# Designing a minibinder for an Actinomycetes discoidin domain

How does a small protein grip a surface made mostly of polar groups? The site on this target, a discoidin domain-containing protein from Actinomycetes, is a patch of strands and loops rich in threonine, serine and glutamine, with two tryptophans and a few charged residues. Water already hydrogen-bonds well to such a surface, so a binder has to make up for the water it displaces.

The target sequence: MTGTVDRAGITASGRATARTAAPAPDGTQHLSHSATATASSVEGGLPRLAARMANDGDPGTRWASSHSDNQWLQLELAAPSTVESVELDWEQACAKSFAIDVSVDGTTWTRAATVDQGTCGTDLVRLPDTGPVRFVRMQGLTRATPYGYSLHELRVFGNPV

The starting binder, 88 residues long: GKDISKDIYANSGEELVKEAKEFLKEVGLKDVDFVIDEDKLDPEELKTEGVEREIKHGKNYIKLFLQEAQDPKYPDKKYLLEVNVELQ

In silico complex, binder last:
């Protein structure tokens, strides 16, 4: 199954001159702030690059992975939720291609969307209706640089069930 | 095709292989034969980059990605094996 990418030029609120997240699209909530972030790896094991730096609401912080294509960052949502879209604010170490995977149990994953040509800036990804999920993952497929993946923010918009 | 994957956290190569084969059977791929020999793994490579291997089984490709487990939700696990299958 291939997902779709909405690149209509609608950008989350601007560059990181403020620490506030972009307003949630009408009819959805920001699910990221209450979520718990984990990742497949953290570059060098450095606390300043930890997974939680991607959902702390601070555009000046970032998560960074080890240097290989199969790395991921995920959010465990506070409650089962429908997820309508995901927004990714990439650092320079971005994905050329990546997927959004979802899960109810955190161990078996279904691919909700694939982005074959990421922007290396802000990517907004609309998801098909997968039903309620507890986990949303950015799954790296191909790095754009020799470094790992690095995200300033992973934002999830949807509604708790 | 449909992509489905499984994360497997375990403390030995034998346990990883057992659980991976169970998942593969559940998704319709029987008799996939492989081993994970811990004595041949480089711990620094597992910590920094991980190890990727593809298995050809008939016309199917299975991607395996093994690394040191780093998720604090599984503090007692040594390994993370990711098994990805594209169903035809």
């Amino acid at each position: 199954m291939t997902g779709t990418v909405d690149r209509a030029g609608i950008t989350a609120s601007g560059r990181a001159t403020a620490r506030t997240a972009a307003p949630a699209p009408d009819g959805t909530q920001h699910l990221s702030h209450s979520a718990t972030a984990t990742a497949s790896s953290v570059e060098g094991g450095l606390p300043r690059l930890a997974a939680r730096m991607a959902n702390d609401g601070d555009p000046g912080t970032r998560w960074a992975s080890s240097h290989s294509d199969n790395q991921w960052l995920q959010l465990e949502l506070a409650a089962p939720s429908t997820v309508e879209s995901v927004e990714l604010d990439w650092e320079q170490a971005c994905a050329k291609s990546f997927a959004i995977d979802v899960s109810v149990d955190g161990t078996t994953w279904t691919r909700a969307a694939t982005v074959d040509q990421g922007t290396c800036g802000t990517d907004l990804v609309r998801l098909p209706d997968t039903g309620p999920v507890r986990f949303v993952r950015m799954q790296g497929l191909t790095r754009a640089t020799p470094y790992g993946y690095s995200l300033h923010e992973l934002r999830v918009f949807g509604n708790p069930v | 095709g449909k992509d489905i994957s499984k994360d497997i956290y375990a403390n030995s190569g034998e346990e990883l292989v057992k659980e991976a084969k169970e998942f593969l059977k559940e998704v319709g791929l029987k008799d996939v034969d492989f081993v994970i020999d811990e004595d041949k793994l480089d711990p620094e490579e597992l910590k920094t980059e991980g190890v990727e291997r593809e298995i050809k089984h008939g016309k199917n490709y299975i991607k395996l990605f093994l690394q040191e487990a780093q998720d604090p939700k599984y503090p007692d696990k040594k390994y993370l094996l990711e098994v990805n299958v594209e169903l035809q």

Every structure and outcome here is a computed prediction, and none comes from an assay.

The binder's first strand pairs with the target's backbone at Thr107 and Trp109, while its other strands and a loop reach toward target Asn70, Trp72 and Thr38. Each variant is built on the best design so far and compared with it. Edits always refer to binder residues.

1. What happens to binding with Glu52→Thr and Asp71→Leu? Glu52 hydrogen-bonds to target Asn70, and Asp71, in a loop, rests against target Thr38 and hydrogen-bonds to it. Predicted binding stays about level, so the starting design stands. Thr52 keeps the bond to Asn70, while Leu71 leans on target Trp72 instead, perhaps an even trade.

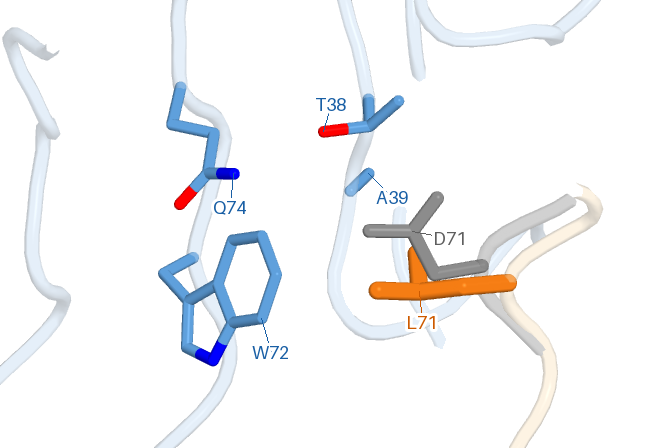
Asp71→Leu near target Thr38 and Trp72, with the old side chain gray, the new one orange and target residues blue. These views use one predicted model apiece and draw its polar contacts as dashes; the text counts only contacts that most of the models share.

2. Do Lys6→Tyr and Leu80→Trp affect binding? Lys6, on the first strand, lies against target Thr107 and Thr108, and Leu80, on the fourth, grazes target Trp72. They seem to: predicted binding weakens sharply. The variant has no reliable placement on the target. Either larger ring could crowd the interface, but the pair doesn't tell us which.

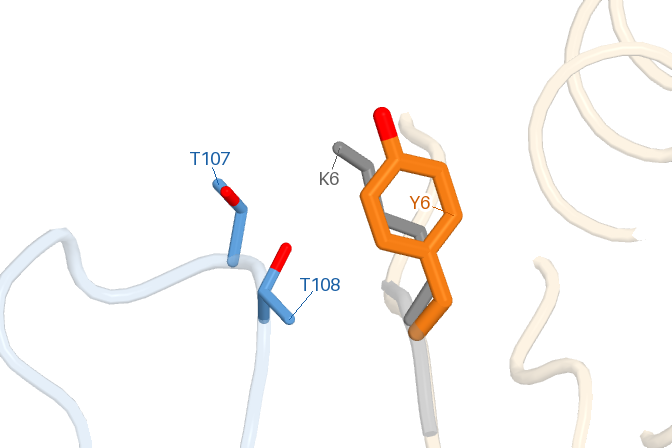
Lys6→Tyr, laid onto the earlier design's pose, beside target Thr107 and Thr108.

3. Does Lys2→Glu improve affinity? Lys2, at the start of the first strand, has no lasting contact with the target. No, predicted affinity is about equal, and the edit is left behind. Glu2 finds no steady partner either, which probably explains why reversing the charge matters so little.

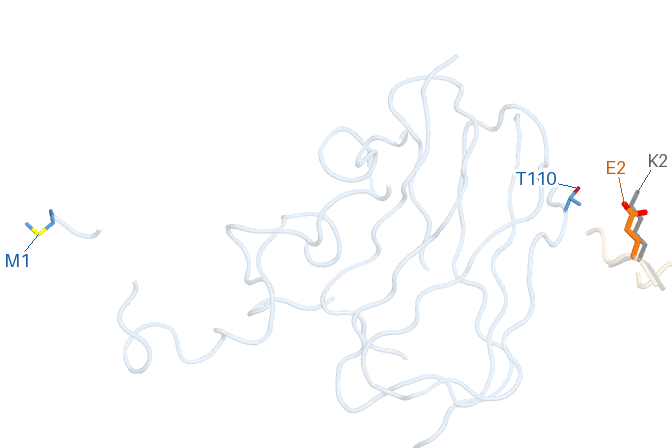
Lys2→Glu with target Met1 and Thr110.

4. Would Asp7→Gln bind better or worse? Asp7 pairs its backbone with target Thr107, hydrogen-bonds to Trp109 and forms a salt bridge with Arg137. Far worse, by prediction, with no convincing bound arrangement. Glutamine is longer and uncharged, so it likely gives up both the attraction to arginine and the fit that lets one short residue serve three partners.

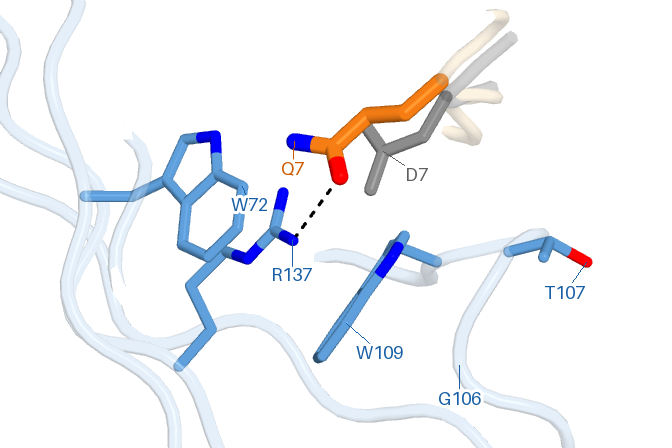
Asp7→Gln with target Thr107, Trp109 and Arg137.

5. What does Asp71→Glu do to binding? The loop aspartate both touches and hydrogen-bonds to target Thr38. Binding likely stays put, and the aspartate remains for now. Glu71 still rests on Thr38 without the hydrogen bond, suggesting that this bond contributes little.

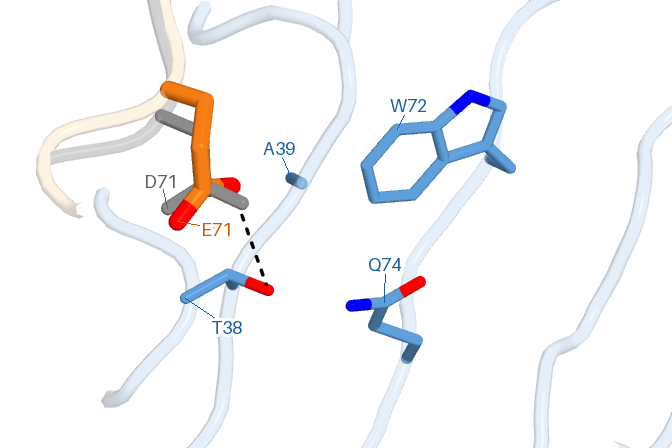
Asp71→Glu near target Thr38 and Trp72.

6. Does Tyr74→His change how the binder binds? Tyr74 sits in the same loop and only brushes target Thr107. It doesn't appear to, so the edit isn't kept. His74 makes no steady contact. Binder Lys73 comes to rest on target Thr38 as Asp71 stops packing there, and Lys6 slips off target Thr108, shifts that seem to have little net effect.

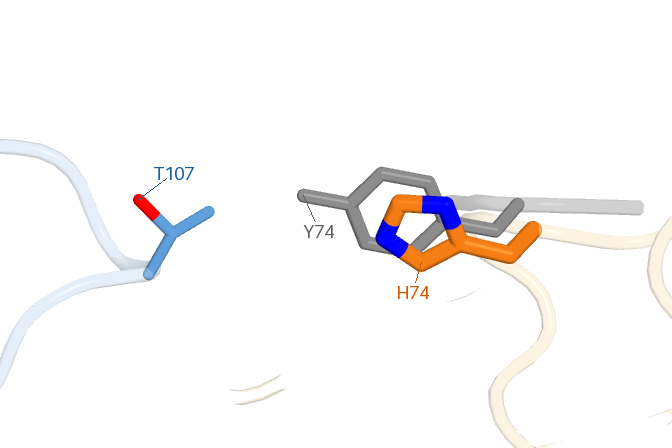
Tyr74→His near target Thr107.

7. Does Lys6→Pro raise affinity? This lysine lies over target Thr107 and Thr108, between two binder residues that pair with the target's backbone. No, predicted affinity is much poorer, and no dependable pose emerges. Proline lacks a backbone NH and bends strands, so it may disrupt the pairing as well as removing lysine's contacts.

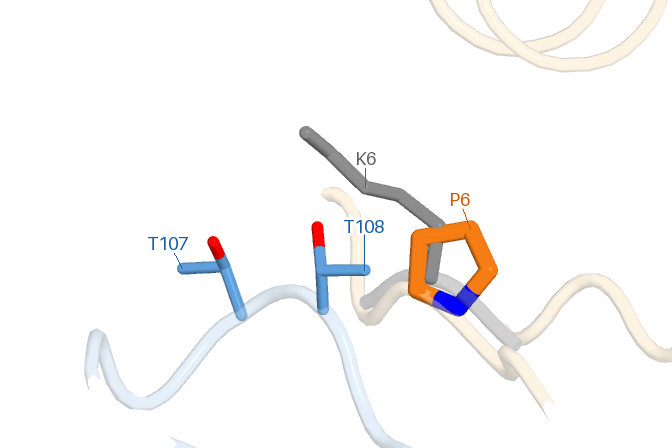
Lys6→Pro, laid onto the earlier design's pose, beside target Thr107 and Thr108.

8. Would Phe65→Trp with Lys73→Leu bind better or worse? Phe65, on the third strand, sits against target Asn70, and Lys73 makes a salt bridge with target Glu76. The prediction is far worse, leaving the binder's position uncertain. A bulkier ring and a lost charge pair are both plausible causes.

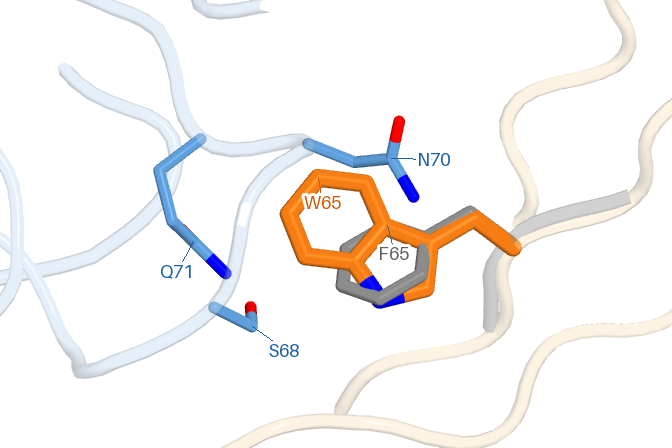
Phe65→Trp, laid onto the earlier design's pose, near target Ser68, Asn70 and Gln71.

9. What happens with Gln67→His and Glu82→Val? Gln67, on the third strand, hydrogen-bonds to target Gln71 and the backbone of Ser40, while Glu82, on the fourth, hydrogen-bonds to target Trp72. Binding likely goes up, and both edits carry forward. His67 only lightly touches target Ser40, Ser41, Ser66 and Gln71, and Val82 just reaches Trp72, so the contacts don't explain the gain. Valine suits strands and spares the cost of stripping water from a charge, but neither edit can be credited alone.

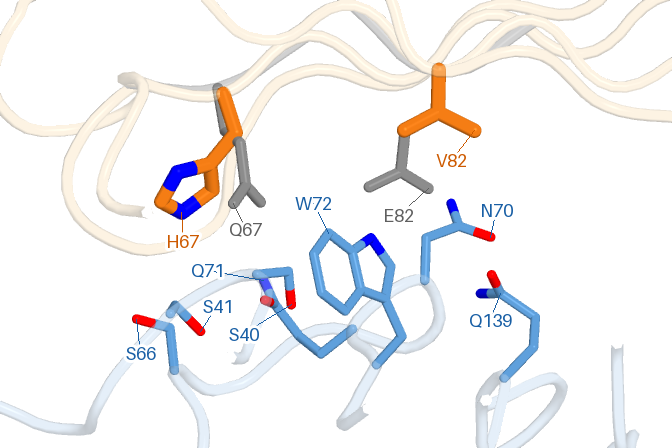
Gln67→His and Glu82→Val with target Ser40, Ser41, Ser66, Gln71 and Trp72.

10. Do Gln70→Phe and Asp71→Leu make a difference? These loop neighbors contact target Ser41 and Thr38, respectively. They seem to: predicted binding falls steeply, with no trustworthy pose. Leu71 was tolerated in the first variant, which casts suspicion on placing phenylalanine against a serine-rich loop, though the binder's other residues differ between the two variants.

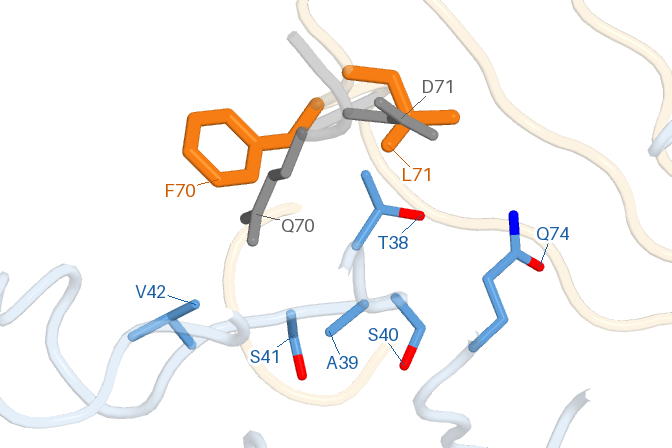
Gln70→Phe and Asp71→Leu near target Thr38, Ser40, Ser41 and Val42.

11. Do Glu49→Asp and Phe65→Tyr give better affinity? Glu49, in the second helix, makes a backbone hydrogen bond with target Ser68, and Phe65 lies against target Asn70. No, predicted affinity is far poorer, and the complex is poorly defined. Aspartate is less suited to a helix and tyrosine adds a hydroxyl at the interface, so either could be responsible.

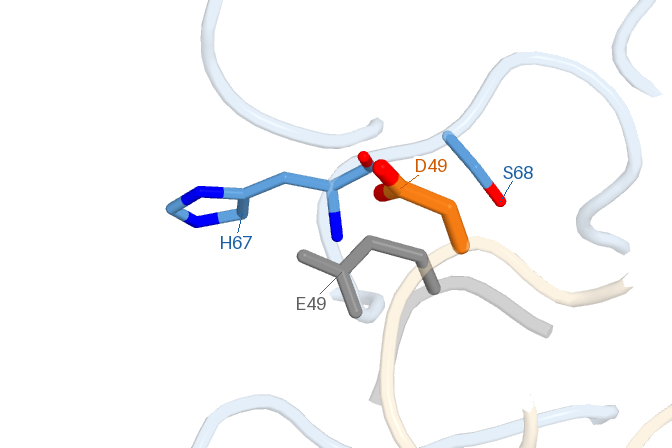
Glu49→Asp beside target His67 and Ser68.

12. Would Tyr61→Val bind better or worse? Tyr61 is on the third strand and has no persistent target contact. Worse, according to the prediction. Val61 has no such contact either, so the interface offers no explanation. The ring may help support the binder's own fold.

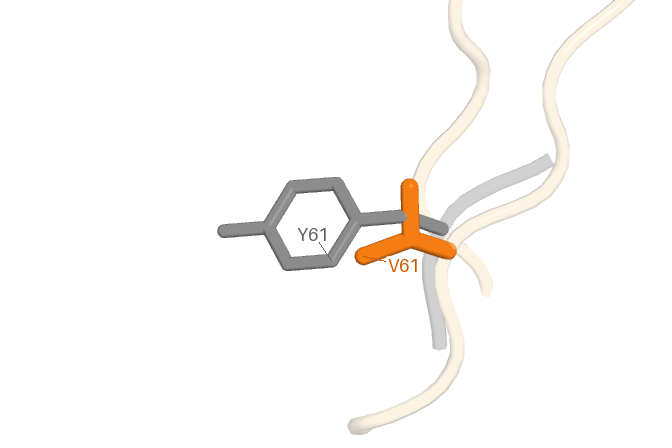
Tyr61→Val, with no target residue close enough to be drawn.

13. What does Lys6→Tyr do by itself? In the best design so far, Lys6 lies along target Thr107 and Thr108 and also hydrogen-bonds to Thr108. Binding likely drops a long way, and the binder has no clear place to dock. No edit at Leu80 is needed for this loss. Since proline fares badly too, the position seems to favor a slim, flexible side chain that leaves the strand intact.

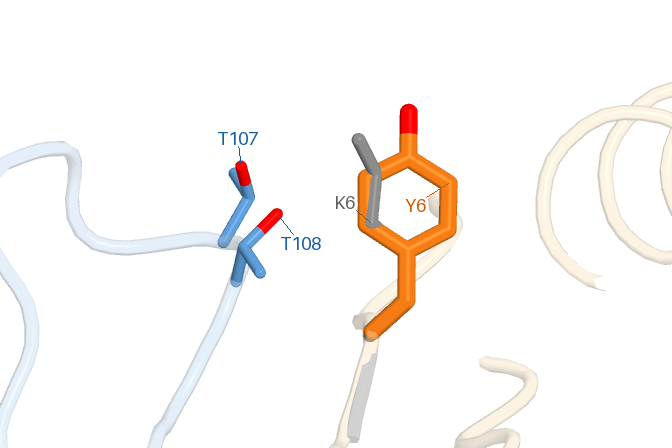
Lys6→Tyr alone, laid onto the earlier design's pose, beside target Thr107 and Thr108.

14. Does Phe65→Tyr alone affect binding? The edit adds a single hydroxyl to the ring that contacts target Asn70. It seems to: predicted binding is much weaker. Tyr65 still sits on Asn70, but binder Glu52 loses its hydrogen bond to that residue. There may be no room for anything larger than phenylalanine, which would also fit the earlier variants carrying tyrosine or tryptophan here.

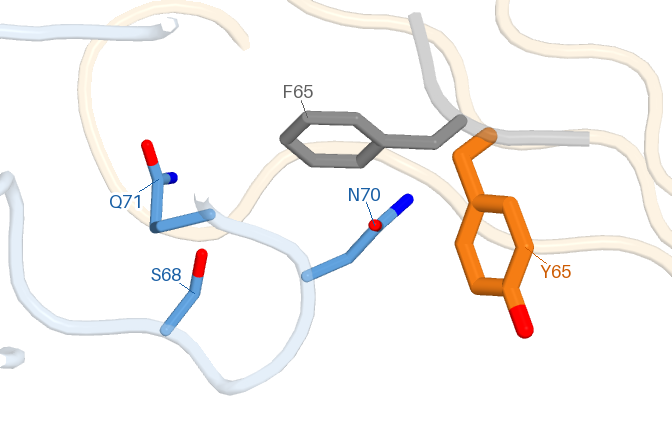
Phe65→Tyr near target Ser68, Asn70 and Gln71.

15. Does Asp71→Asn give better affinity? The edit keeps the shape of the residue that touches and hydrogen-bonds to target Thr38, but removes its charge. Yes, predicted affinity is better, and Asn71 joins the best design so far. It rests on Thr38 without the hydrogen bond, and binder Thr48 gains a backbone hydrogen bond with target Gln71. Neither glutamate nor leucine (alongside other edits) brought a gain here, so being short, polar and neutral together may be what helps.

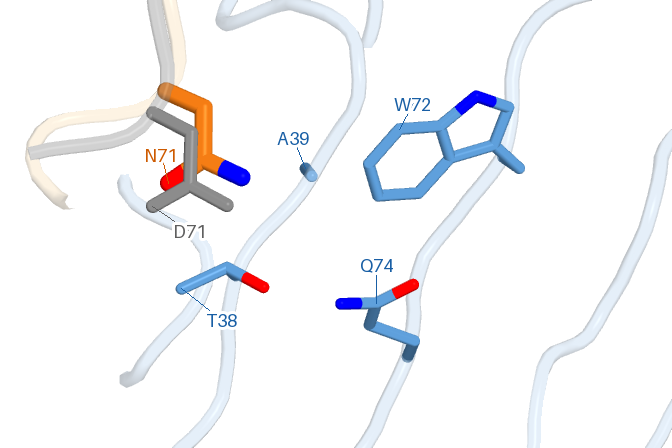
Asp71→Asn near target Thr38 and Trp72.

16. Would Asn84→Phe bind better or worse? Asn84, on the fourth strand, makes only glancing contact with target Arg111. Far better, by prediction, and the edit is kept. Phe84 settles against target Gln139. Binder Lys63 gains a hydrogen bond to target Asn70, while Asp3 loses its salt bridge with Arg111. The ring probably covers surface that asparagine could not, enough to outweigh the lost charge pair.

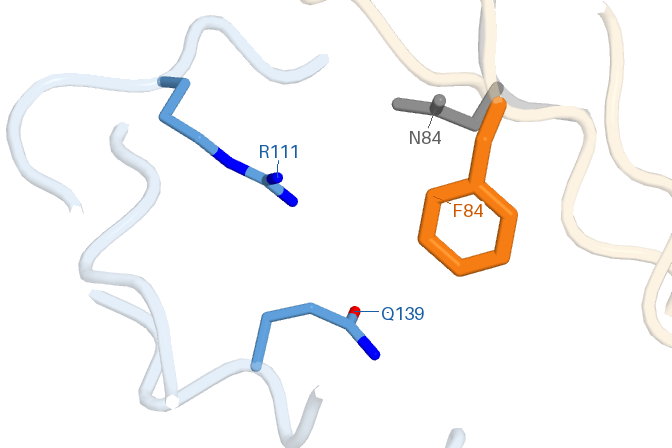
Asn84→Phe with target Arg111 and Gln139.

The best design overall carries Gln67→His, Asp71→Asn, Glu82→Val and Asn84→Phe. It is predicted to bind far better than the starting design, and its interface is modelled with confidence.

The final sequence: GKDISKDIYANSGEELVKEAKEFLKEVGLKDVDFVIDEDKLDPEELKTEGVEREIKHGKNYIKLFLHEAQNPKYPDKKYLLVVFVELQ

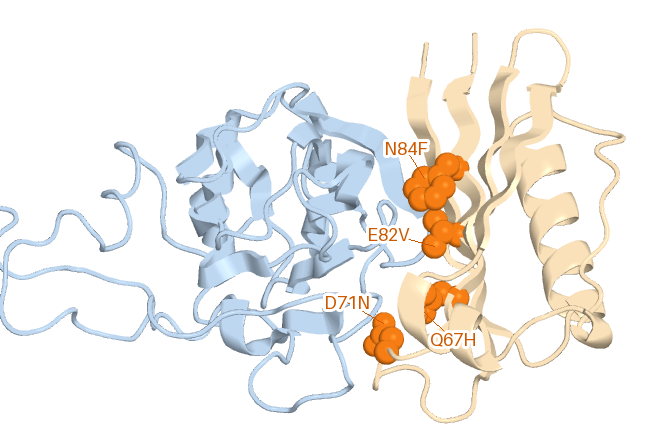
The final complex, with the target pale blue, the binder pale orange and the side chains that differ from the start as orange spheres.

So what does this target want? The predictions favor an intact strand pairing, with binder residues 3, 5 and 7 bonding to the backbone of target Arg111, Trp109 and Thr107. Along that strand, they favor lysine at 6, over the two threonines, and a short acid at 7, facing Arg137. Proline or tyrosine at 6 and glutamine at 7 are edits to avoid.

On the binder's sheet, they favor phenylalanine at 65, against target Asn70, which also hydrogen-bonds to binder Glu52 and Lys63. A second phenylalanine at 84, against target Gln139, gives the largest predicted gain. His67, which bonds to target Gln71 in the final model, and Val82 are favored as a pair. In the loop, a small neutral amide at 71 suits target Thr38.

The predictions argue against enlarging the ring at 65 or swapping Tyr61 for valine, even though it makes no steady target contact. More tentatively, they favor keeping Gln70 by target Ser41 and Lys73 by target Glu76, since each was changed only alongside another edit. On this polar surface, added bulk appears to pay where a contact is loose, as at 84, and to cost where the fit is already close.